Side-chain swaps in an antibody Fv modelled against a DUF2283 protein

The target was a DUF2283 domain-containing protein from Planctomycetota.

Target sequence: MKTIKILEKKENLDWDYDEDADVLYISIGEPTKAVSVDVGEGVIVRYSEEKGEVVGLTIIGVKEKTLSAIREKS

Starting Fv, numbered sequentially along each chain: VH: EVQLVESGGGLVQPGGSLRLSCAASGYTFEYYFTHWVRQAPGKGLEWIGGILSYLDRIIFSPKFKGRFTISADTSKNTAYLQMNSLRAEDTAVYYCARLDFDTLETYWGQGTLVTVSS VL: DIQMTQSPSSLSASVGDRVTITCRASSSKHLRYVHWYQQKPGKAPKLLIYSATVKQSGVPSRFSGSRSGTDFTLTISSLQPEDFATYYCQQRRSPLTFGQGTKVEIK

Computed backbone of the complex, before any changes:
Amino acid sequence: MKTIKILEKKENLDWDYDEDADVLYISIGEPTKAVSVDVGEGVIVRYSEEKGEVVGLTIIGVKEKTLSAIREKS
Amino acid sequence: EVQLVESGGGLVQPGGSLRLSCAASGYTFEYYFTHWVRQAPGKGLEWIGGILSYLDRIIFSPKFKGRFTISADTSKNTAYLQMNSLRAEDTAVYYCARLDFDTLETYWGQGTLVTVSS
Amino acid sequence: DIQMTQSPSSLSASVGDRVTITCRASSSKHLRYVHWYQQKPGKAPKLLIYSATVKQSGVPSRFSGSRSGTDFTLTISSLQPEDFATYYCQQRRSPLTFGQGTKVEIK
């Protein structure tokens, strides 16, 4: 299986939640050249071709998605 | 190919209203914020707000909240900026843009000029 | 709200000069996503540097970005005639804010 390296080191994780925009940024390591991979529904993966690893995730609408899912279970 | 095209600019009198359109193509429109940015002649860039139609989420600069409204029609891949109670200082080129949050790609329209003058 | 204070507001320089433009953020929080744009007259802004230090594809090597705390710097190591433009920094935490711009004129 080809391994996409994500969270292999639990160091150098950074996250930031922009509450007004409802956007969660997750970053691994220092800023580096990457490509954006749109996986749909407001989820964007940042992938470093040079390093062969995921260097970040951006989740748009994270709170709204969570609330919608919880409310459907009720 | 990602493209954004603004339209609807023109001459309007103070106190009037105008609706600008931003037609998007080449991507899944509803999954990205569409932002509005303006630039008065000889002045800098000023962010107005943005819309993510997937979640019906609208974000605004506090300066413009109340006078301007932002909407979208996802069946037409189009965002709108409704401007009310226009003043001379609202004279500017208005851009729409897709400003990806984290890395990279910015896509801007060509801009549409709004002139507010008697 | 994070304000970006950009300096200088304008400068004149000769071809070959090193040019340095600075933005200072009003807050130390949420600053990973600061960008630099170039704008030529009559055109939309063009992204040069994202995340403070990473050059966009196709951007000449003479452009670089750096960060020290709340200070962000765009450097043009050897100014070329096509670099006549206005440069803006931008922070991406809502509400999005731009610096006021730096106009670079070639002597």

All structures and binding effects described here were computed, and none was measured.

The first variant combined VH F33->N, VH Y54->D and VL V54->I. VH F33 had packed against target A21 and I60, VH Y54 had grazed target E41 and K65, and VL V54 had rested on the target loop P31, T32 and K33. The variant ranked lower than the starting design, which remained the baseline. No reliable binding mode emerged. Losing aromatic surface or adding a charge near acidic target residues may have contributed, but the swaps could not be separated.

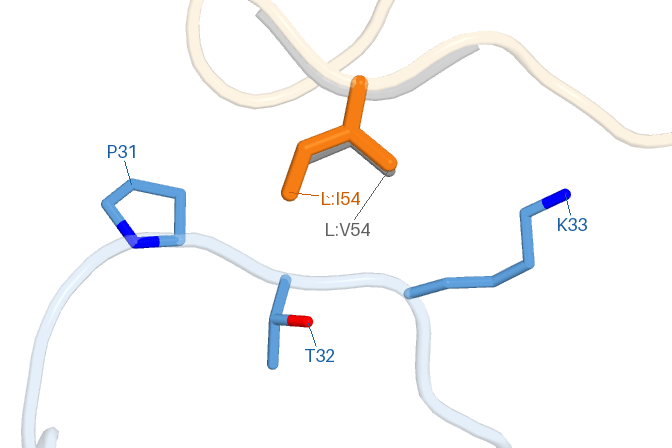
VL V54->I beside target P31, T32 and K33, with the variant overlaid on the earlier pose (old side chain gray, new orange, target blue). The close-ups each come from a single predicted structure, whose polar contacts are dashed; the description keeps to bonds found in a majority of the models.

VH D100->Q changed a CDR-H3 residue that had no stable contact with the target. The swap was predicted to be tolerated, without benefit, and was not kept. Glutamine only brushed target I44 and T58, suggesting that this position contributed little.

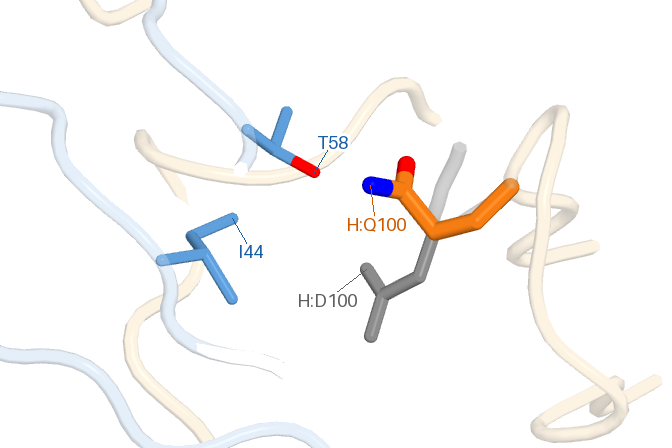
VH D100->Q with target I44 and T58.

VH Y32->S, VH Y54->S and VL V54->E came next. In CDR-H1, VH Y32 had hydrogen-bonded to target D38 and packed against I44, while the other two lay by target E41 and K65 and the P31 loop, respectively. Predicted affinity was lower, and the baseline stood. The complex could not be placed with confidence. Serine has a hydroxyl but lacks the reach and surface of tyrosine, one possible cause among the combined changes.

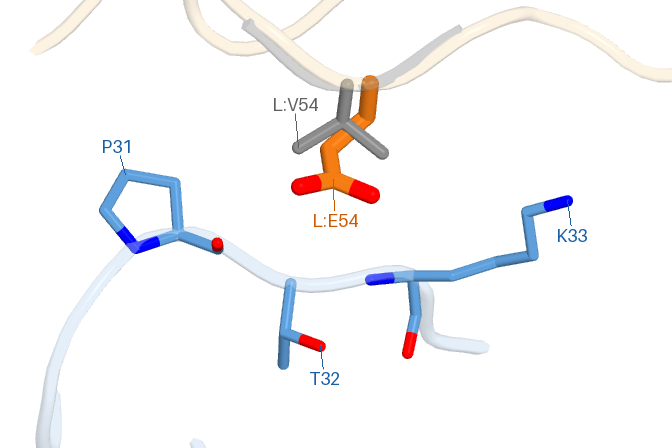
VL V54->E near target P31, T32 and K33, with the variant overlaid on the earlier pose.

VH F33->L replaced the ring lying on target A21 and I60, and VH Y54->H replaced the one skimming target E41 and K65. The modelled interface deteriorated, so neither was retained. Neither new residue held a lasting contact. Leucine, although hydrophobic, apparently could not fill the space of phenylalanine, but the histidine may have shared responsibility.

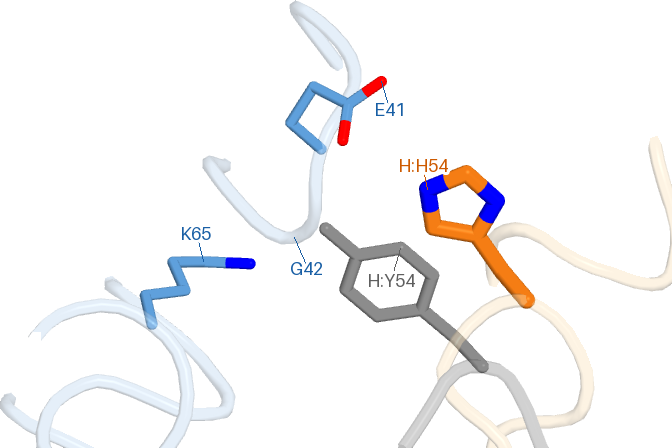
VH Y54->H with target E41, G42 and K65.

Another variant carried VH R57->K, VH I59->V and VL V54->M. In CDR-H2, VH R57 had hydrogen-bonded to the backbone of target E19 and D20 and packed against A21 and D22, with VH I59 alongside on D20 and A21. VL V54 had covered the target P31 loop. The set was predicted to weaken binding and was discarded. Lysine touched only target A21, valine only D20, and methionine nothing consistently. Lysine preserved the charge but not the backbone hydrogen bonds, which may have needed the broader guanidinium group of arginine.

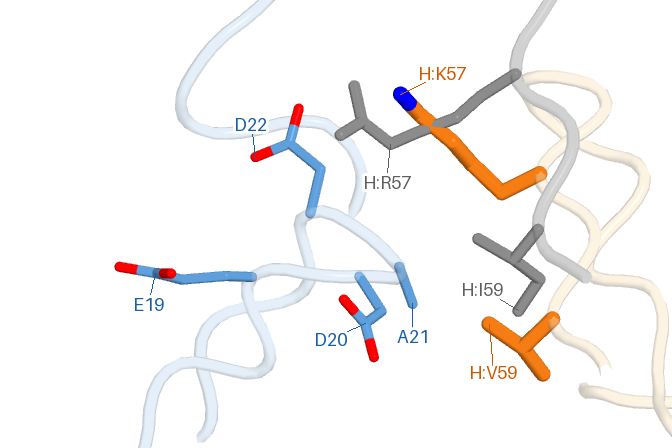
VH R57->K and I59->V against target E19, D20, A21 and D22.

VH R57->L changed only the arginine that gripped the target's E19 to D22 turn. This swap was predicted to be damaging, and arginine stayed. Leucine still packed against target A21 but could donate no side-chain hydrogen bonds. Together with the lysine variant, this suggested that the turn needed hydrogen-bond donors of the right reach and geometry.

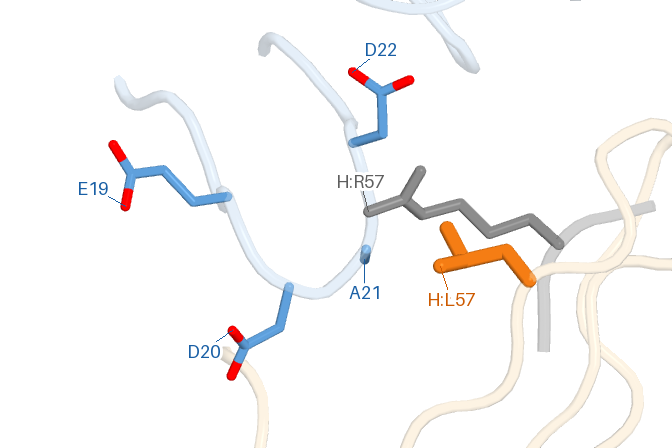
VH R57->L against target E19, D20, A21 and D22.

In CDR-L1, VL Y33->W replaced a residue that packed against target Y25 and hydrogen-bonded to S27. Predicted affinity was essentially unchanged, as was the baseline. Tryptophan kept the Y25 packing without the hydrogen bond, so an aromatic face seemed sufficient. VH T103 also lost its contacts with target S36 and R46, at no evident net cost.

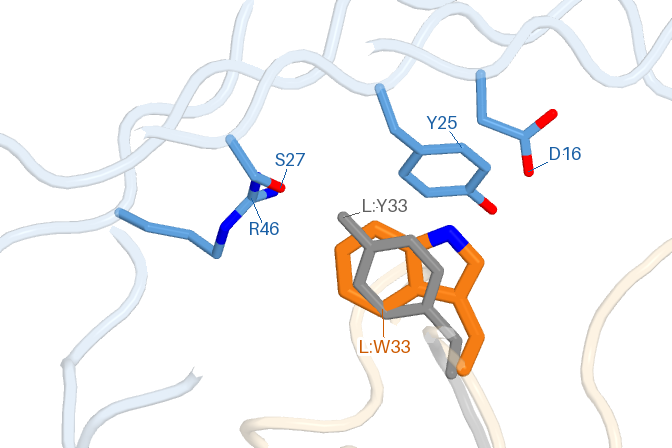
VL Y33->W among target D16, Y25, S27 and R46.

VH F101->L and VH D102->N altered neighbours in CDR-H3. VH F101 had packed against target Y25 and I60, and VH D102 had formed a salt bridge with target R46 and a hydrogen bond to T58. The pair ranked about level with the baseline and was not adopted. Leucine retained only Y25. Asparagine hydrogen-bonded to R46 and T58 and packed against Y25 and R46, which may have compensated for the missing salt bridge.

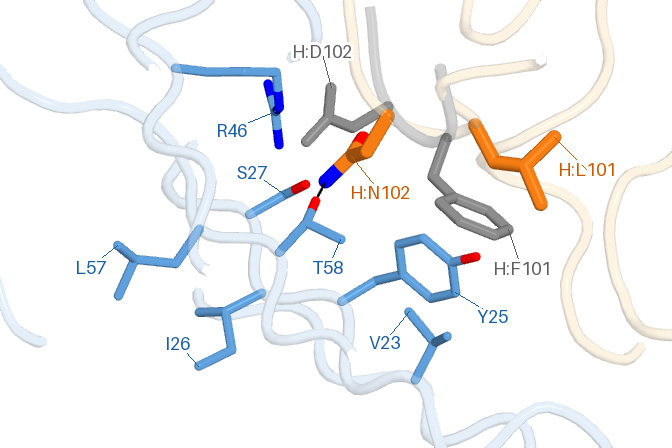
VH D102->N and F101->L with target residues including Y25, R46 and T58.

VH F101->P, VH L104->G and VL V54->Y were then combined. The original residues had packed against target Y25 and I60, target S36, and target P31 to K33, respectively. The variant ranked higher and became the baseline. The Fv shifted on the target: proline touched Y25, glycine made no stable contact, and the CDR-L2 tyrosine lay against E30 and P31. VH Y31 left target E41 and gained S36, D38 and I44, while VH Y32 exchanged its hydrogen bond to target D38 for bonding to S36. A less bulky CDR-H3 may have allowed this reseating, and aromatic rings often pack well on proline, but no swap could be credited individually.

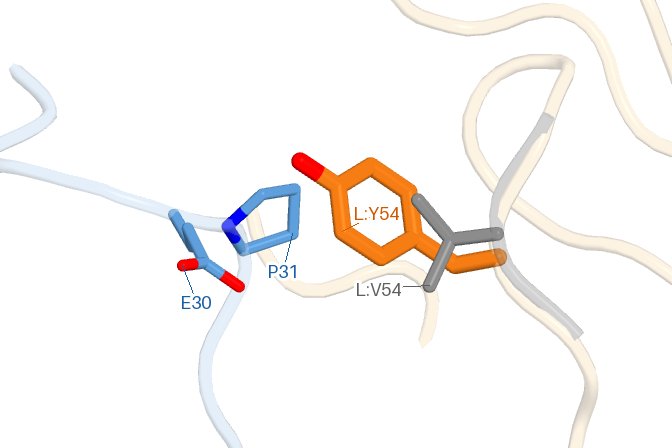
VL V54->Y beside target E30 and P31, with the old binder overlaid on the new pose.

VH Y31->L changed the CDR-H1 residue now lying across target S36, D38 and I44. The swap was predicted to strengthen binding and was carried forward. Leucine kept those contacts and added target V37. A compact, branched side chain probably fitted this strand surface more closely than the long tyrosine.

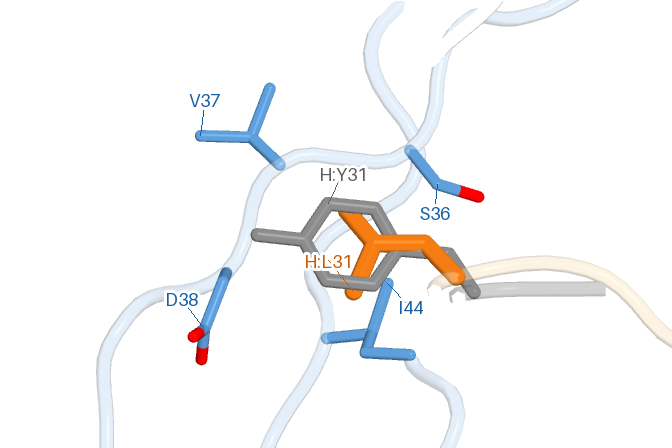
VH Y31->L over target S36, V37, D38 and I44.

The next variant paired VH Y32->F with VL R32->H. The tyrosine had packed against target S36 and hydrogen-bonded to its side chain and backbone. The arginine had formed a salt bridge with target D14 and lain against D16. Predicted affinity was far lower, and both swaps were dropped. The pose moved, with phenylalanine packing against S36 and I44 and histidine scarcely reaching D14. Phenylalanine lacks the hydroxyl, and histidine is shorter than arginine and mostly neutral, so the variant probably lost polar anchors on both chains.

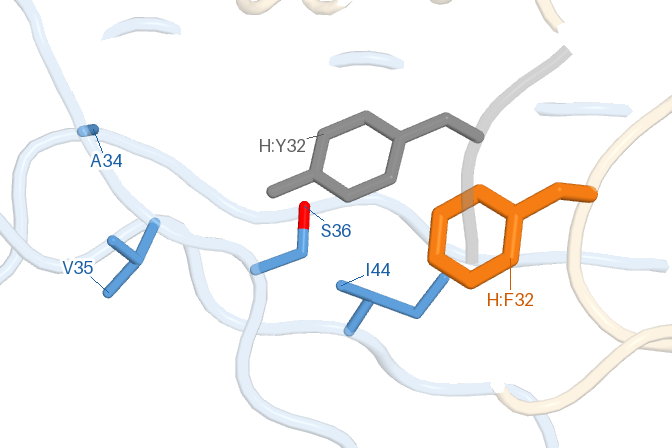
VH Y32->F with target A34, V35, S36 and I44.

VH L55->N and VH T103->S replaced residues that packed against target I60 and T32, respectively. The modelled interface improved, making this the new baseline. Asparagine still touched I60, and serine only grazed target P31 and T32. Elsewhere, VH R57 gave up target I60 and a salt bridge with E64, returning to A21 and the D20 backbone, and VL Y33 gained target P31. These adjustments may have helped, but the swapped residues' own contacts did not explain the gain.

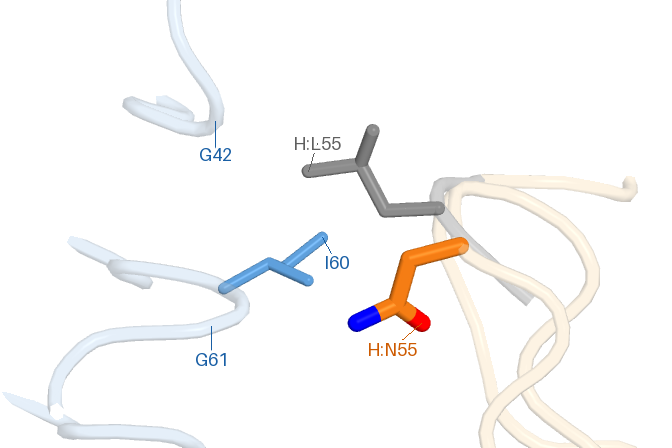
VH L55->N near target G42, I60 and G61.

VH Y32->F was tried again, with VH E105->M. The tyrosine had been hydrogen-bonded to target S36, and the CDR-H3 glutamate had rested against target K33. The combination was predicted to weaken binding, leaving the baseline in place. Phenylalanine kept the S36 packing without the hydrogen bond, and methionine made no steady contact. This again pointed to the tyrosine hydroxyl, although removing an acid beside a lysine could also have mattered.

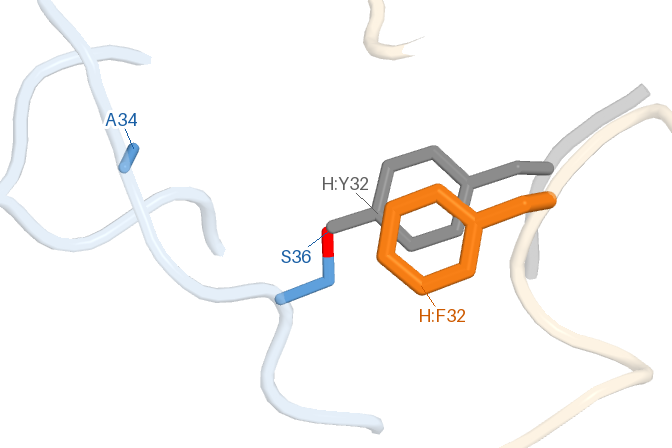
VH Y32->F beside target A34 and S36.

VH L31->K, VL Y33->E and VL Y50->W were introduced together. VH L31 had covered target S36, D38 and I44, VL Y33 had packed against target P31, and the framework residue VL Y50 had just brushed that proline. The variant ranked far lower and was set aside. In a shifted pose, lysine formed a salt bridge with D38 and touched I60 but left S36 and I44. Glutamate held no contact, and tryptophan lay on target T32 and K33. VH Y32 and VH Y54 lost hydrogen bonds to target S36 and D38, respectively. The new salt bridge apparently could not offset the lost packing and hydrogen bonds.

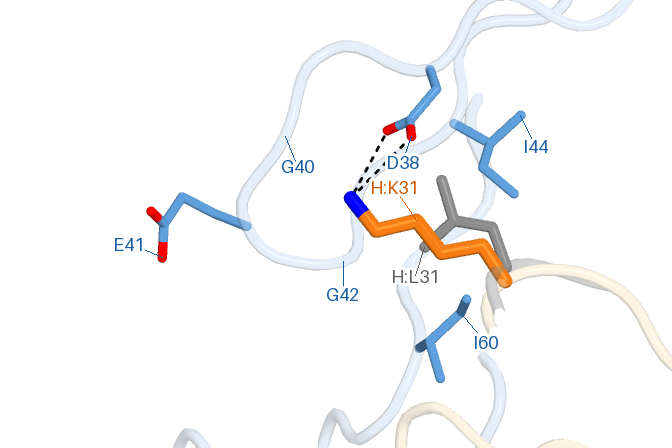
VH L31->K among target residues including D38, I44 and I60, with the old binder overlaid on the new pose.

VH L52->V shortened a CDR-H2 residue that packed against target I60. It was predicted to be severely damaging and was not kept. Valine still touched I60, but the pose shifted, and again VH Y32 and VH Y54 lost their hydrogen bonds to target S36 and D38. The length and shape of leucine probably set the spacing on which those bonds depended.

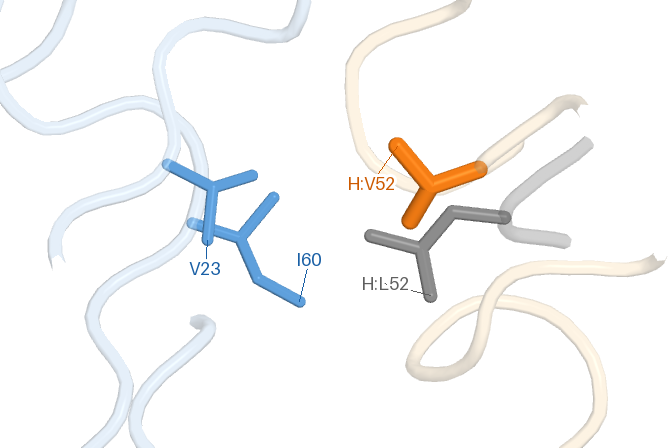
VH L52->V with target V23 and I60.

The best design carried VH Y31->L, L55->N, F101->P, T103->S and L104->G, together with VL V54->Y. It ranked far higher than the starting design, and its interface was predicted with confidence.

Final Fv: VH: EVQLVESGGGLVQPGGSLRLSCAASGYTFELYFTHWVRQAPGKGLEWIGGILSYNDRIIFSPKFKGRFTISADTSKNTAYLQMNSLRAEDTAVYYCARLDPDSGETYWGQGTLVTVSS VL: DIQMTQSPSSLSASVGDRVTITCRASSSKHLRYVHWYQQKPGKAPKLLIYSATYKQSGVPSRFSGSRSGTDFTLTISSLQPEDFATYYCQQRRSPLTFGQGTKVEIK

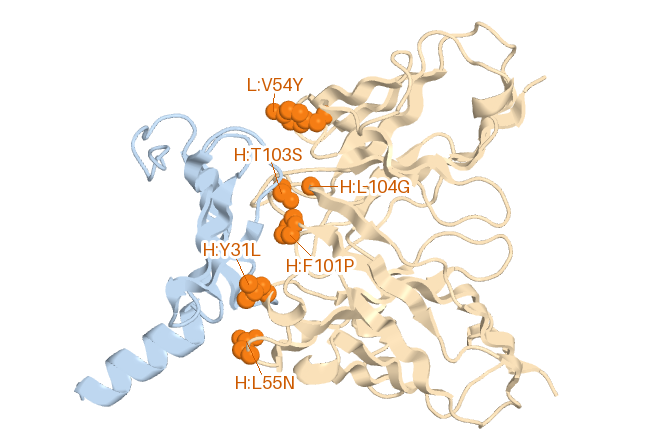
The final complex, with the target pale blue, the binder pale orange and side chains that differ from the start as orange spheres.

The predictions favored close hydrophobic packing supported by well-placed polar groups. The clearest preferences, from single swaps, were for VH L31 across target S36, D38 and I44, VH L52 on target I60, and VH R57 at the backbone of the target D20 turn. Combined swaps also supported tyrosines at VH 32 and VH 54, which hydrogen-bonded to target S36 and D38, and VH F33 on target A21. The target's acidic stretch from D14 to D20 was met by VL R32, R93 and S94, the last two never varied, while VL Y33 and Y54 covered target P31. In CDR-H3, the favored design had compact residues around VH D102, which paired with target R46, although asparagine there had been tolerated in the earlier pose. The predictions argued against shortening VH L52, replacing VH R57 or VL R32, removing the VH Y32 hydroxyl, and trading the packing at VH 31 and VL 33 for charges.